# Nanobody substitutions at the surface of an AbiEi antitoxin

The starting design is a nanobody whose three CDR loops sit against helices and loops of the target, an AbiEi antitoxin transcriptional regulator (type IV toxin–antitoxin system) from *Candidatus* Aquiluna sp. UB-MaderosW2red. All structures, and every gain, loss or tie, are computed rather than measured.

Target: MDSIVQKIRRSVARQSSDVVLRKDMLRFGSSARVDVALAQLVDIGSLIRIGRGVYAKTRKTASGDVVLEGSFWALSREALSKLGVEYEVHPLIRAWEAGETDQIPMRLIVKTATRVSRKMSVGQIGIEYVSKF

Starting design: EVQLVESGGGLVQTGDSLRLSCAASGSLLGLIGMAWFRQAPGKQRELVARVLDNGKTVYADFAKVRFTISRDTAKQTVYLQMSSLRPEDTAVYYCAVFMFGPTYWGQGTQVTVSS

This is the structural model for those sequences.
């Protein structure tokens, strides 16, 4: 039977979504073993951690570069949805996605009804949570 | 830091086709779109076309019929296919990569369309 790392790797490869939650991987082993397996997948460049218990798929190009399977923007929406966080996207970002403006969004801003303490980011890009626009 | 490598410009005749390429490298974590702009002598830089991260395209009116923007996500490369070129298309064509916050620009590639 496969190791916990291989079970997680196979599960991640089968899912169509690019966001991987730690809580969903606990079905494969103990908390400690799952954490070790997830860390190993990050070390080899198969996943990037974007927040506490939240990972995103990556892949290596033929040249060996590690790239996201999706944009941080798309990953953010998927992560919030999977975490059960209801949110509204800032009007400028919505207009940008609709092709209705040339104004470039400076920050990834979402409005939530409840306070969200989980930081989600990769490098210099992160989600900004606000109570009003 | 994002680096952009543009290619494909040159001198062509009216009616010819030309394909521009722009390969983006470095950190694309905040990517929200890629685009082509152009600047003719004595004019302001203007949008030609952009492709958003979700695949949606936006074209300037002059480009809608004759130009096609496309993207190879595996290569992080954006293309501009230009057909039925006219002397008024003569310009320096710039690649742009849009991120949350900054925009990165290529060095430009000259397209010159003779009569």
């Amino acid at each position: 039977m496969d190791s916990i790392v291989q079970k997680i790797r196979r599960s991640v490869a089968r899912q169509s979504s690019d966001v991987v939650l730690r809580k969903d991987m606990l079905r494969f082993g103990s908390s400690a073993r799952v954490d070790v397996a997830l860390a190993q997948l990050v070390d080899i460049g198969s996943l990037i951690r974007i927040g506490r218990g939240v990972y995103a798929k990556t892949r290596k190009t033929a040249s060996g570069d590690v790239v996201l399977e999706g944009s941080f923007w798309a990953l953010s929406r998927e992560a919030l949805s999977k975490l059960g966080v209801e949110y509204e996207v800032h009007p400028l970002i919505r207009a940008w996605e609709a092709g209705e403006t040339d104004q470039i969004p400076m920050r990834l801003i979402v409005k939530t009804a409840t306070r969200v303490s989980r930081k989600m980011s990769v490098g210099q890009i992160g989600i900004e949570y606000v109570s009003k626009f | 830091e994002v680096q952009l490598v543009e290619s494909g410009g040159g001198l062509v005749q009216t009616g010819d086709s030309l394909r521009l390429s722009c390969a983006a490298s470095g950190s694309l974590l905040g990517l929200i779109g890629m685009a082509w702009f152009r600047q003719a002598p004595g004019k302001q830089r203007e949008l030609v076309a952009r492709v958003l991260d979700n695949g949606k395209t936006v074209y300037a009116d002059f480009a809608k019929v004759r130009f096609t923007i496309s993207r190879d996500t595996a290569k992080q490369t954006v293309y501009l296919q230009m057909s039925s070129l006219r002397p008024e298309d003569t310009a320096v064509y710039y690649c742009a990569v849009f991120m949350f916050g900054p925009t990165y620009w290529g060095q430009g590639t000259q397209v010159t369309v003779s009569s």

Numbering is sequential along each chain, not by an antibody scheme. Residues are the binder's unless marked as the target's.

In CDR1, Leu29 forms a backbone hydrogen bond with target Phe72. Ile32, Arg50, Leu52 and Phe98 gather around target Trp96. In CDR3, Phe100 occupies a largely hydrophobic pocket formed by target Trp73, Ile93, Pro105, Met106, Arg107, Leu108 and Ile125, while Gly101 pairs with the target backbone.

## Phe98 to Met, Met99 to Phe

Phe98 packs against target Trp96 and Ile104; Met99 grazes target Ile104 and Pro105. Following both substitutions, the complex shows impaired predicted binding. Phe99 reaches target Leu108 and Ile125, but Met98 loses target Ile104 and the binder shifts. The accompanying loss of backbone hydrogen bonds from Leu29 and Ile32 may outweigh the new packing.

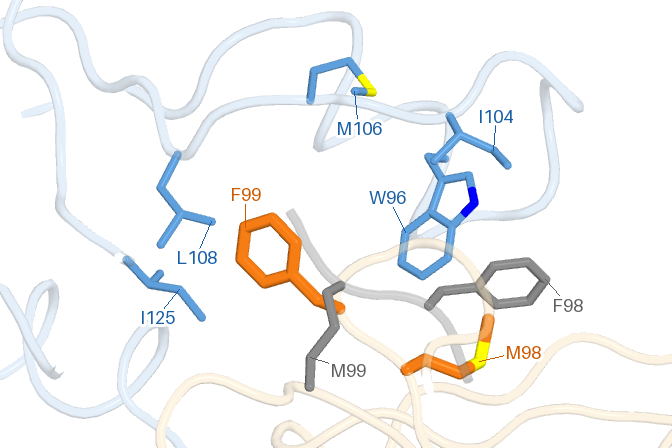
Phe98 to Met and Met99 to Phe near target Trp96, Ile104, Leu108 and Ile125, with old side chains gray, new ones orange and target residues blue. These views use one predicted model apiece and draw its polar contacts as dashes; some don't hold up in repeat predictions, and the text doesn't count them.

## Lys56 to Arg

Lys56, in CDR2, rests on target Ala98 and hydrogen-bonds to its backbone. With arginine, the interface is expected to strengthen, and this becomes the best design so far. Arg56 keeps the packing but bonds to the backbone of target Glu97, which its longer, branched head may reach more favorably.

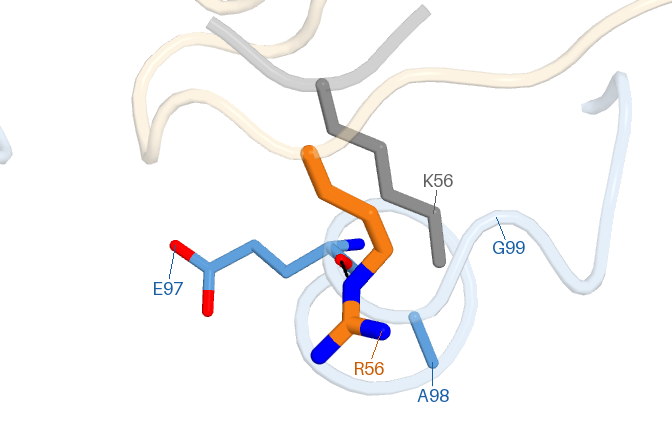
Lys56 to Arg beside target Glu97, Ala98 and Gly99.

## Arg50 to Gly, Phe100 to Trp, Gly101 to Lys

Arg50 contacts target Trp96 and Thr101 and forms a salt bridge with target Asp102. Phe100 fills the pocket, and Gly101 bonds to target Pro105. This set is predicted to fall far below the best design so far. No reliable pose emerges, plausibly because several anchors change together.

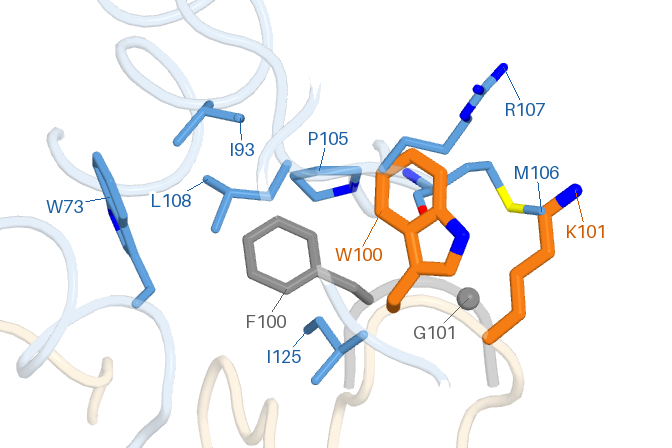
Phe100 to Trp and Gly101 to Lys, overlaid on the earlier pose near target Trp73, Pro105 and Met106.

## Met99 to Thr

Met99 lies just within reach of target Ile104 and Pro105. Following this substitution, modelled binding is impaired. Thr99 is equally peripheral, yet Ile32 and Asn54 lose hydrogen bonds and Leu52 leaves target Trp96. The effect appears indirect; the local contacts do not explain it.

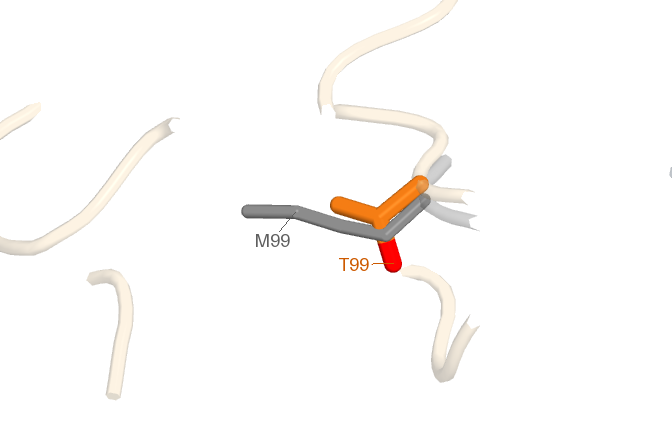
Met99 to Thr, with no target residue close enough to draw.

## Asn54 to Ser, Phe98 to Pro

Asn54 bonds to the backbone of target Glu97, and Phe98 lies against target Trp96 and Ile104. Under these substitutions, the predicted interface becomes much weaker. Pro98 retains both neighbors, but Ser54 has no lasting contact, the binder shifts and CDR1 loses packing. Proline's constrained backbone may distort the base of CDR3, although it is not tested alone.

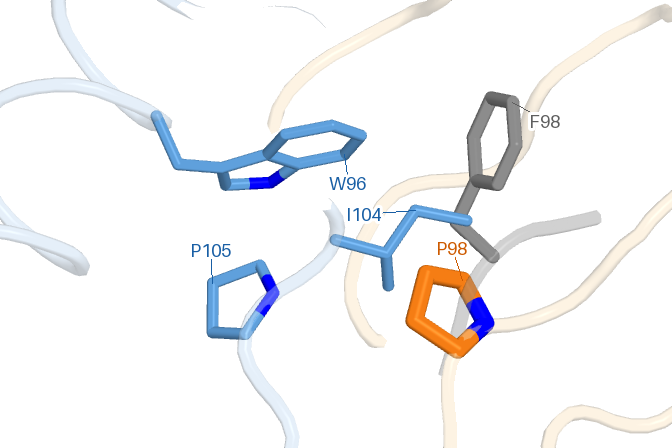
Phe98 to Pro beside target Trp96, Ile104 and Pro105.

## Gly101 to Ser

Gly101 makes a backbone hydrogen bond with target Pro105. The serine design is predicted to underperform the best design so far by a wide margin. That bond disappears, Ser101 only brushes target Met106, and Phe100 loses target Trp73 and Ile93. Glycine probably permits a close approach or backbone conformation that seats the neighboring ring.

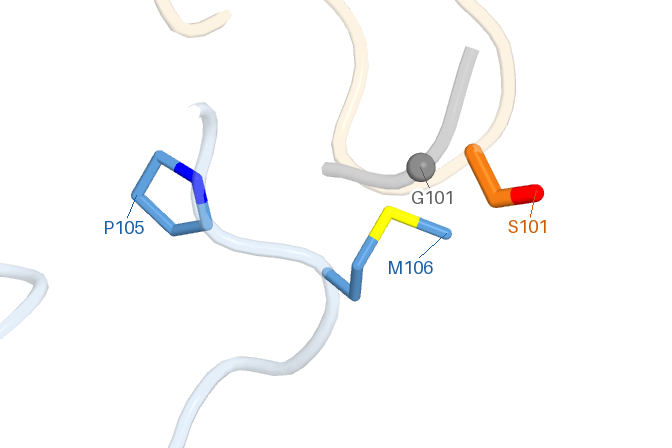
Gly101 to Ser near target Pro105 and Met106.

## Leu52 to Asn, Phe100 to Leu

Leu52 rests on target Trp96 and Glu97, while Phe100 spans the pocket. Following this pair, predicted binding is essentially unchanged, and neither substitution is kept. Leu100 gives up target Trp73, Ile93 and Arg107. Asn52 leaves target Trp96 but bonds to the backbone of target Glu97, possibly offsetting the lost packing.

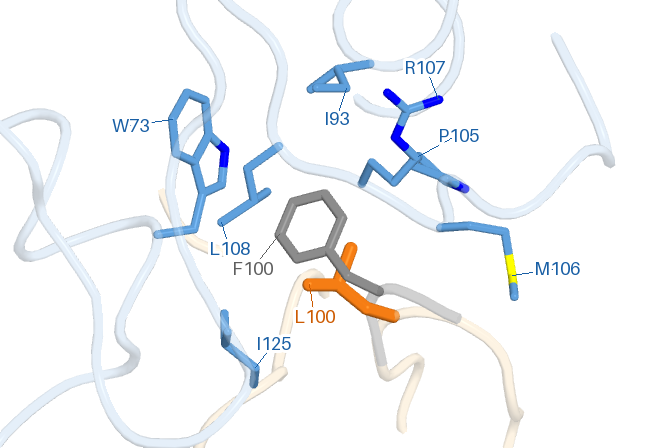
Phe100 to Leu among target Trp73, Ile93, Met106 and Leu108.

## Leu52 to Ile, Phe100 to Tyr

Again, Leu52 starts against target Trp96 and Glu97, and Phe100 in the pocket. With these replacements, the interface is expected to weaken. Ile52 preserves its contacts, but Tyr100 loses target Trp73 and Ile93, suggesting that a hydroxyl suits this nonpolar space poorly. Asp53 also approaches the like-charged target Glu97.

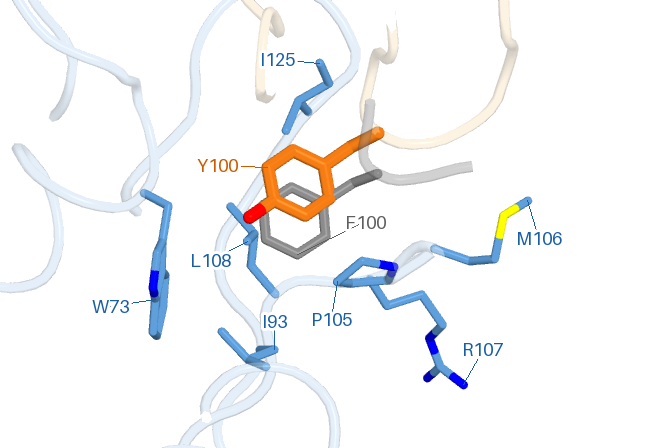
Phe100 to Tyr among target Trp73, Ile93, Pro105 and Ile125.

## Leu28 to His, Arg50 to Tyr

Leu28 has no consistent partner, whereas Arg50 engages target Trp96, Thr101 and Asp102. In the prediction, this pair trails the best design so far by a large margin. It yields no dependable pose. Given its contacts, losing the long, charged arginine is the likelier cause.

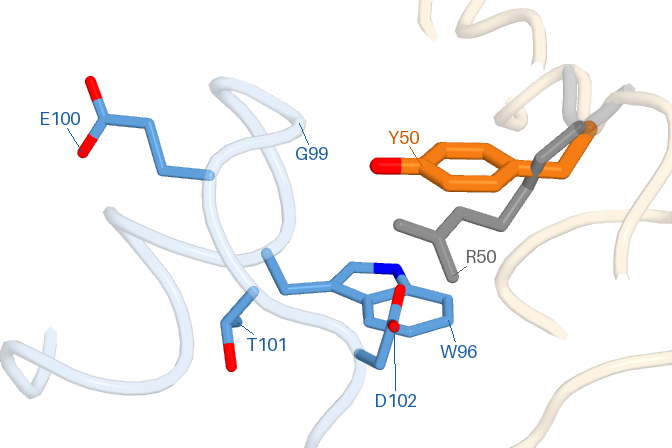
Arg50 to Tyr, overlaid on the earlier pose near target Trp96, Thr101 and Asp102.

## Phe98 to Glu, Pro102 to Arg

Phe98 contacts target Trp96 and Ile104; Pro102 makes no steady contact. Following these substitutions, the complex shows improved predicted binding, and both are carried forward. Glu98 keeps the same neighbors, so an aromatic ring seems unnecessary there. Arg102 grazes target Ile104 and Ile32 now packs against it, while Arg50 loses its bond to target Thr101. The added packing may help, but neither substitution can be credited alone.

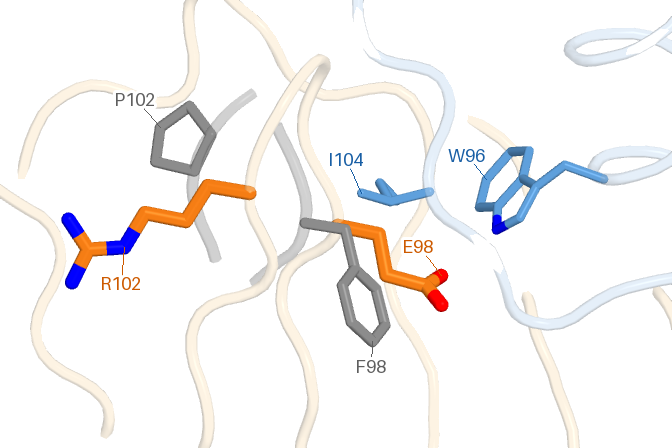
Phe98 to Glu and Pro102 to Arg near target Trp96 and Ile104.

## Asn54 to Ser, Val58 to Leu, Met99 to Thr

All three are now peripheral: Asn54 near target Arg77, Val58 near target Gly99, and Met99 near target Ile104 and Pro105. Under this set, the modelled interface becomes stronger, and all three are kept. Leu58 lightly touches target Trp96 through Gly99, and Asp53 gains a bond to the backbone of target Ala74. Ser54 and Thr99 remain marginal. Both appeared in weaker designs earlier, so either Leu58 compensates or the changed background matters.

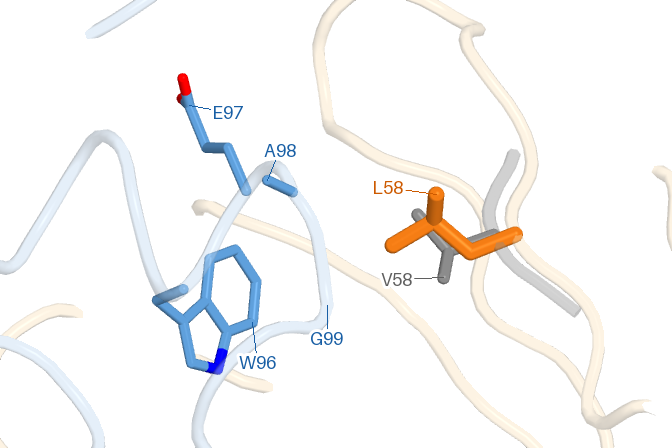
Val58 to Leu alongside target Trp96, Glu97, Ala98 and Gly99.

## Leu28 to Ile, Leu31 to Ile

Both CDR1 leucines skim target Ser71, and Leu31 also skims target Trp73. The pair is predicted to underperform the best design so far. Ile28 loses contact and Ile31 retains only target Ser71. Leu29 loses its backbone bond to target Phe72 and some packing, suggesting that branching near the backbone at these flanking positions reshapes the loop.

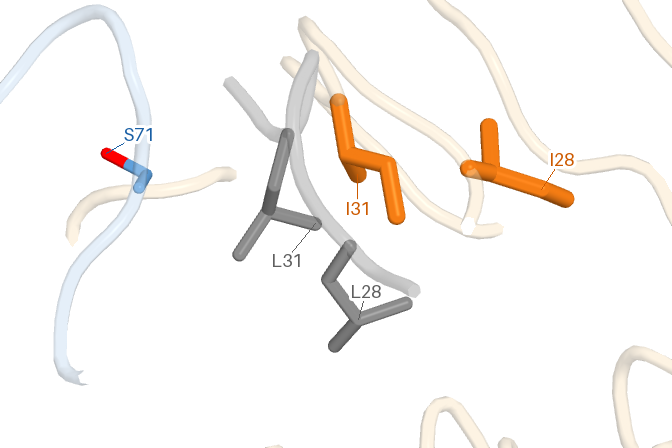
Leu28 to Ile and Leu31 to Ile near target Ser71.

## Leu29 to Thr, Ile32 to Leu

Leu29 contacts target Leu68, Phe72, Val122 and Ile125; Ile32 contacts target Trp96, Ile104 and Pro105. Following these substitutions, computed binding improves, making this the best design so far. Thr29 keeps the backbone bond but packs only against target Leu68 and Val122. Leu32 has the same partners, and Asp53 loses its bond to target Ala74. These contacts do not explain the gain.

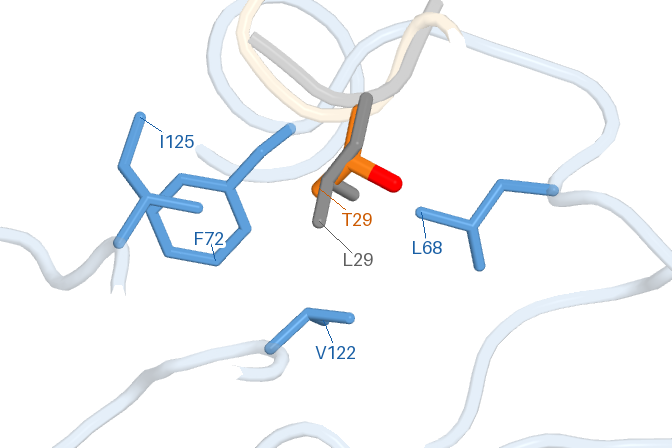
Leu29 to Thr among target Leu68, Phe72, Val122 and Ile125.

## Glu98 to Tyr, Phe100 to Trp, Gly101 to Ser

Glu98 lies on target Trp96 and Ile104, Phe100 fills the pocket, and Gly101 bonds to target Pro105. Under this set, the interface is predicted to become far weaker. Tyr98 keeps its neighbors, but Trp100 touches only target Gln124 and Ile125, and Ser101 lacks the backbone bond. Tryptophan may be too bulky, though Ser101 alone was already very costly.

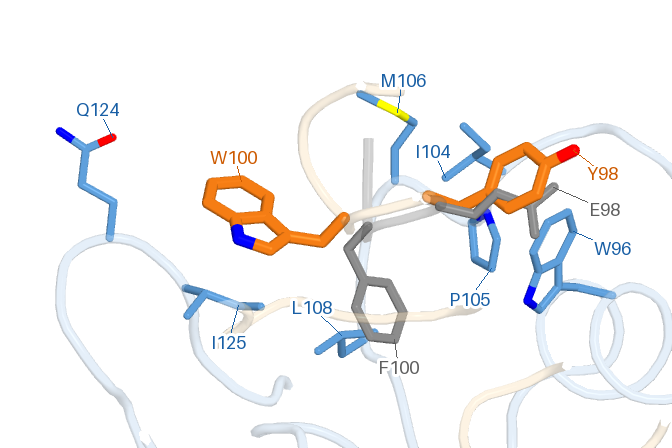
Glu98 to Tyr and Phe100 to Trp near target Trp96, Ile104, Gln124 and Ile125.

## Arg50 to Thr, Asp53 to Met

Arg50 rests on target Trp96. Asp53 hydrogen-bonds to target Ser71 and forms a salt bridge with target Arg77, close to target Glu97. This pair's predicted standing is far below the best design so far. No credible pose results, perhaps because threonine lacks arginine's reach and methionine cannot replace aspartate's polar bonds.

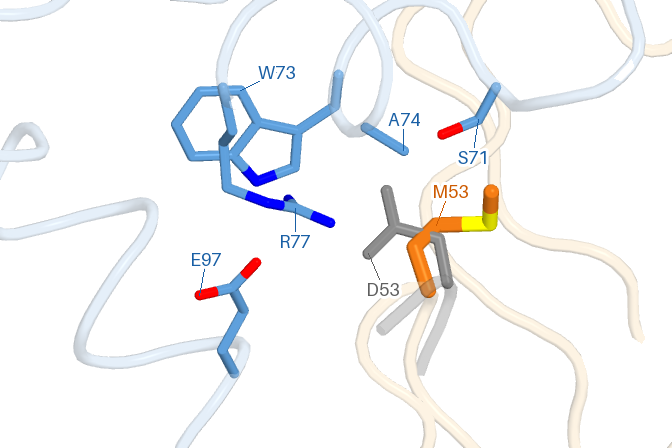
Asp53 to Met, overlaid on the earlier pose near target Ser71, Arg77 and Glu97.

## Leu52 to Val, Glu98 to Arg

Both residues contact target Trp96, with Leu52 also on target Glu97 and Glu98 on target Ile104. Following these substitutions, predicted binding is impaired. Arg98 and Arg50 both gain salt bridges to target Asp102, but the shorter Val52 loses target Glu97, and Asp53 loses its bridge to target Arg77. The new charge pairs apparently fail to repay those losses.

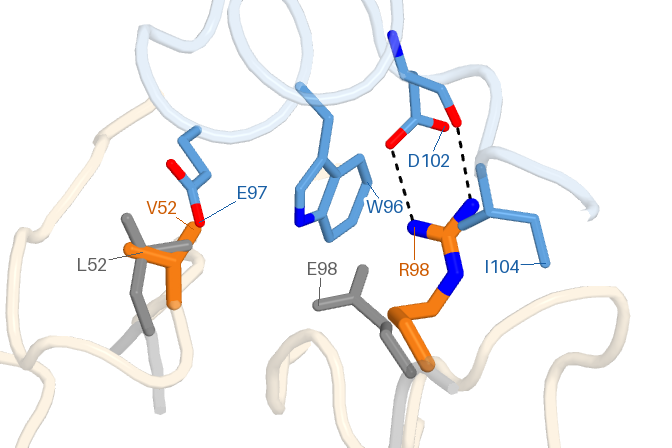
Leu52 to Val and Glu98 to Arg near target Trp96, Glu97, Asp102 and Ile104.

## Leu58 to Val, Phe100 to Leu, Arg102 to Gly

Leu58 skims target Glu97 through Gly99, Phe100 occupies the pocket, and Arg102 grazes target Ile104. With this set, the interface is expected to weaken. Val58 packs against target Ala98 and Gly102 stays marginal, while Leu100 retains only target Met106, Leu108 and Ile125. An underfilled pocket may contribute, here without Asn52 to offset it.

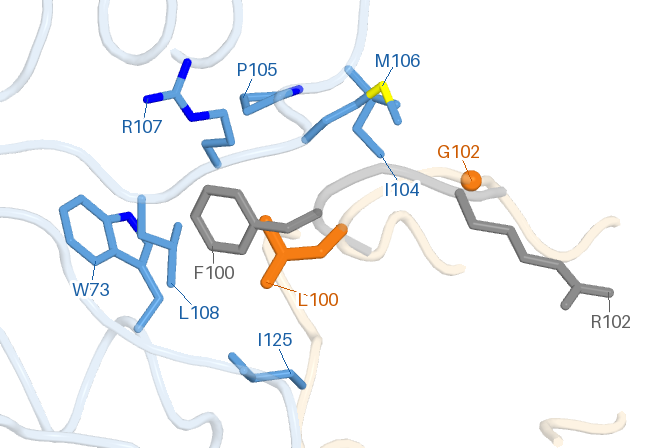
Phe100 to Leu and Arg102 to Gly near target Trp73, Ile104, Met106 and Leu108.

## What the target wants from a binder

The best design overall carries Thr29, Leu32, Ser54, Arg56, Leu58, Glu98, Thr99 and Arg102. It is predicted to bind far better than the start, with a confidently modelled interface that includes hydrogen bonds from framework Ala74 and Gln76 to target Arg59.

Final design: EVQLVESGGGLVQTGDSLRLSCAASGSLTGLLGMAWFRQAPGKQRELVARVLDSGRTLYADFAKVRFTISRDTAKQTVYLQMSSLRPEDTAVYYCAVETFGRTYWGQGTQVTVSS

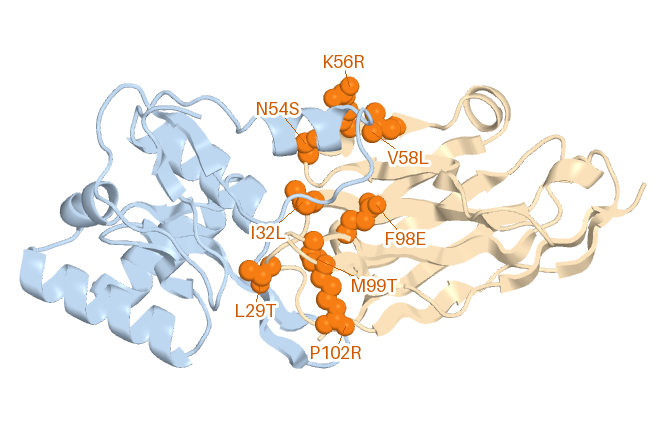
The final complex, with the target pale blue, the binder pale orange and side chains that differ from the start as orange spheres.

The predictions favor Phe100 in the hydrophobic pocket, followed by Gly101 to pair with the backbone of target Pro105. Around target Trp96, they favor leucines at 32 and 52, the long Arg50, and a residue at 98 that also reaches target Ile104, where glutamate suffices. Asp53 suits target Ser71 and Arg77, arginine is preferred to lysine at 56, and position 29 can be as small as threonine while keeping its backbone bond to target Phe72.

They disfavor serine at 101 and, in the combinations tested, replacing Arg50, proline at 98, tyrosine or tryptophan at 100, and isoleucines at 28 and 31. Extra packing or salt bridges give no predicted benefit in the designs where they come at the expense of these anchors.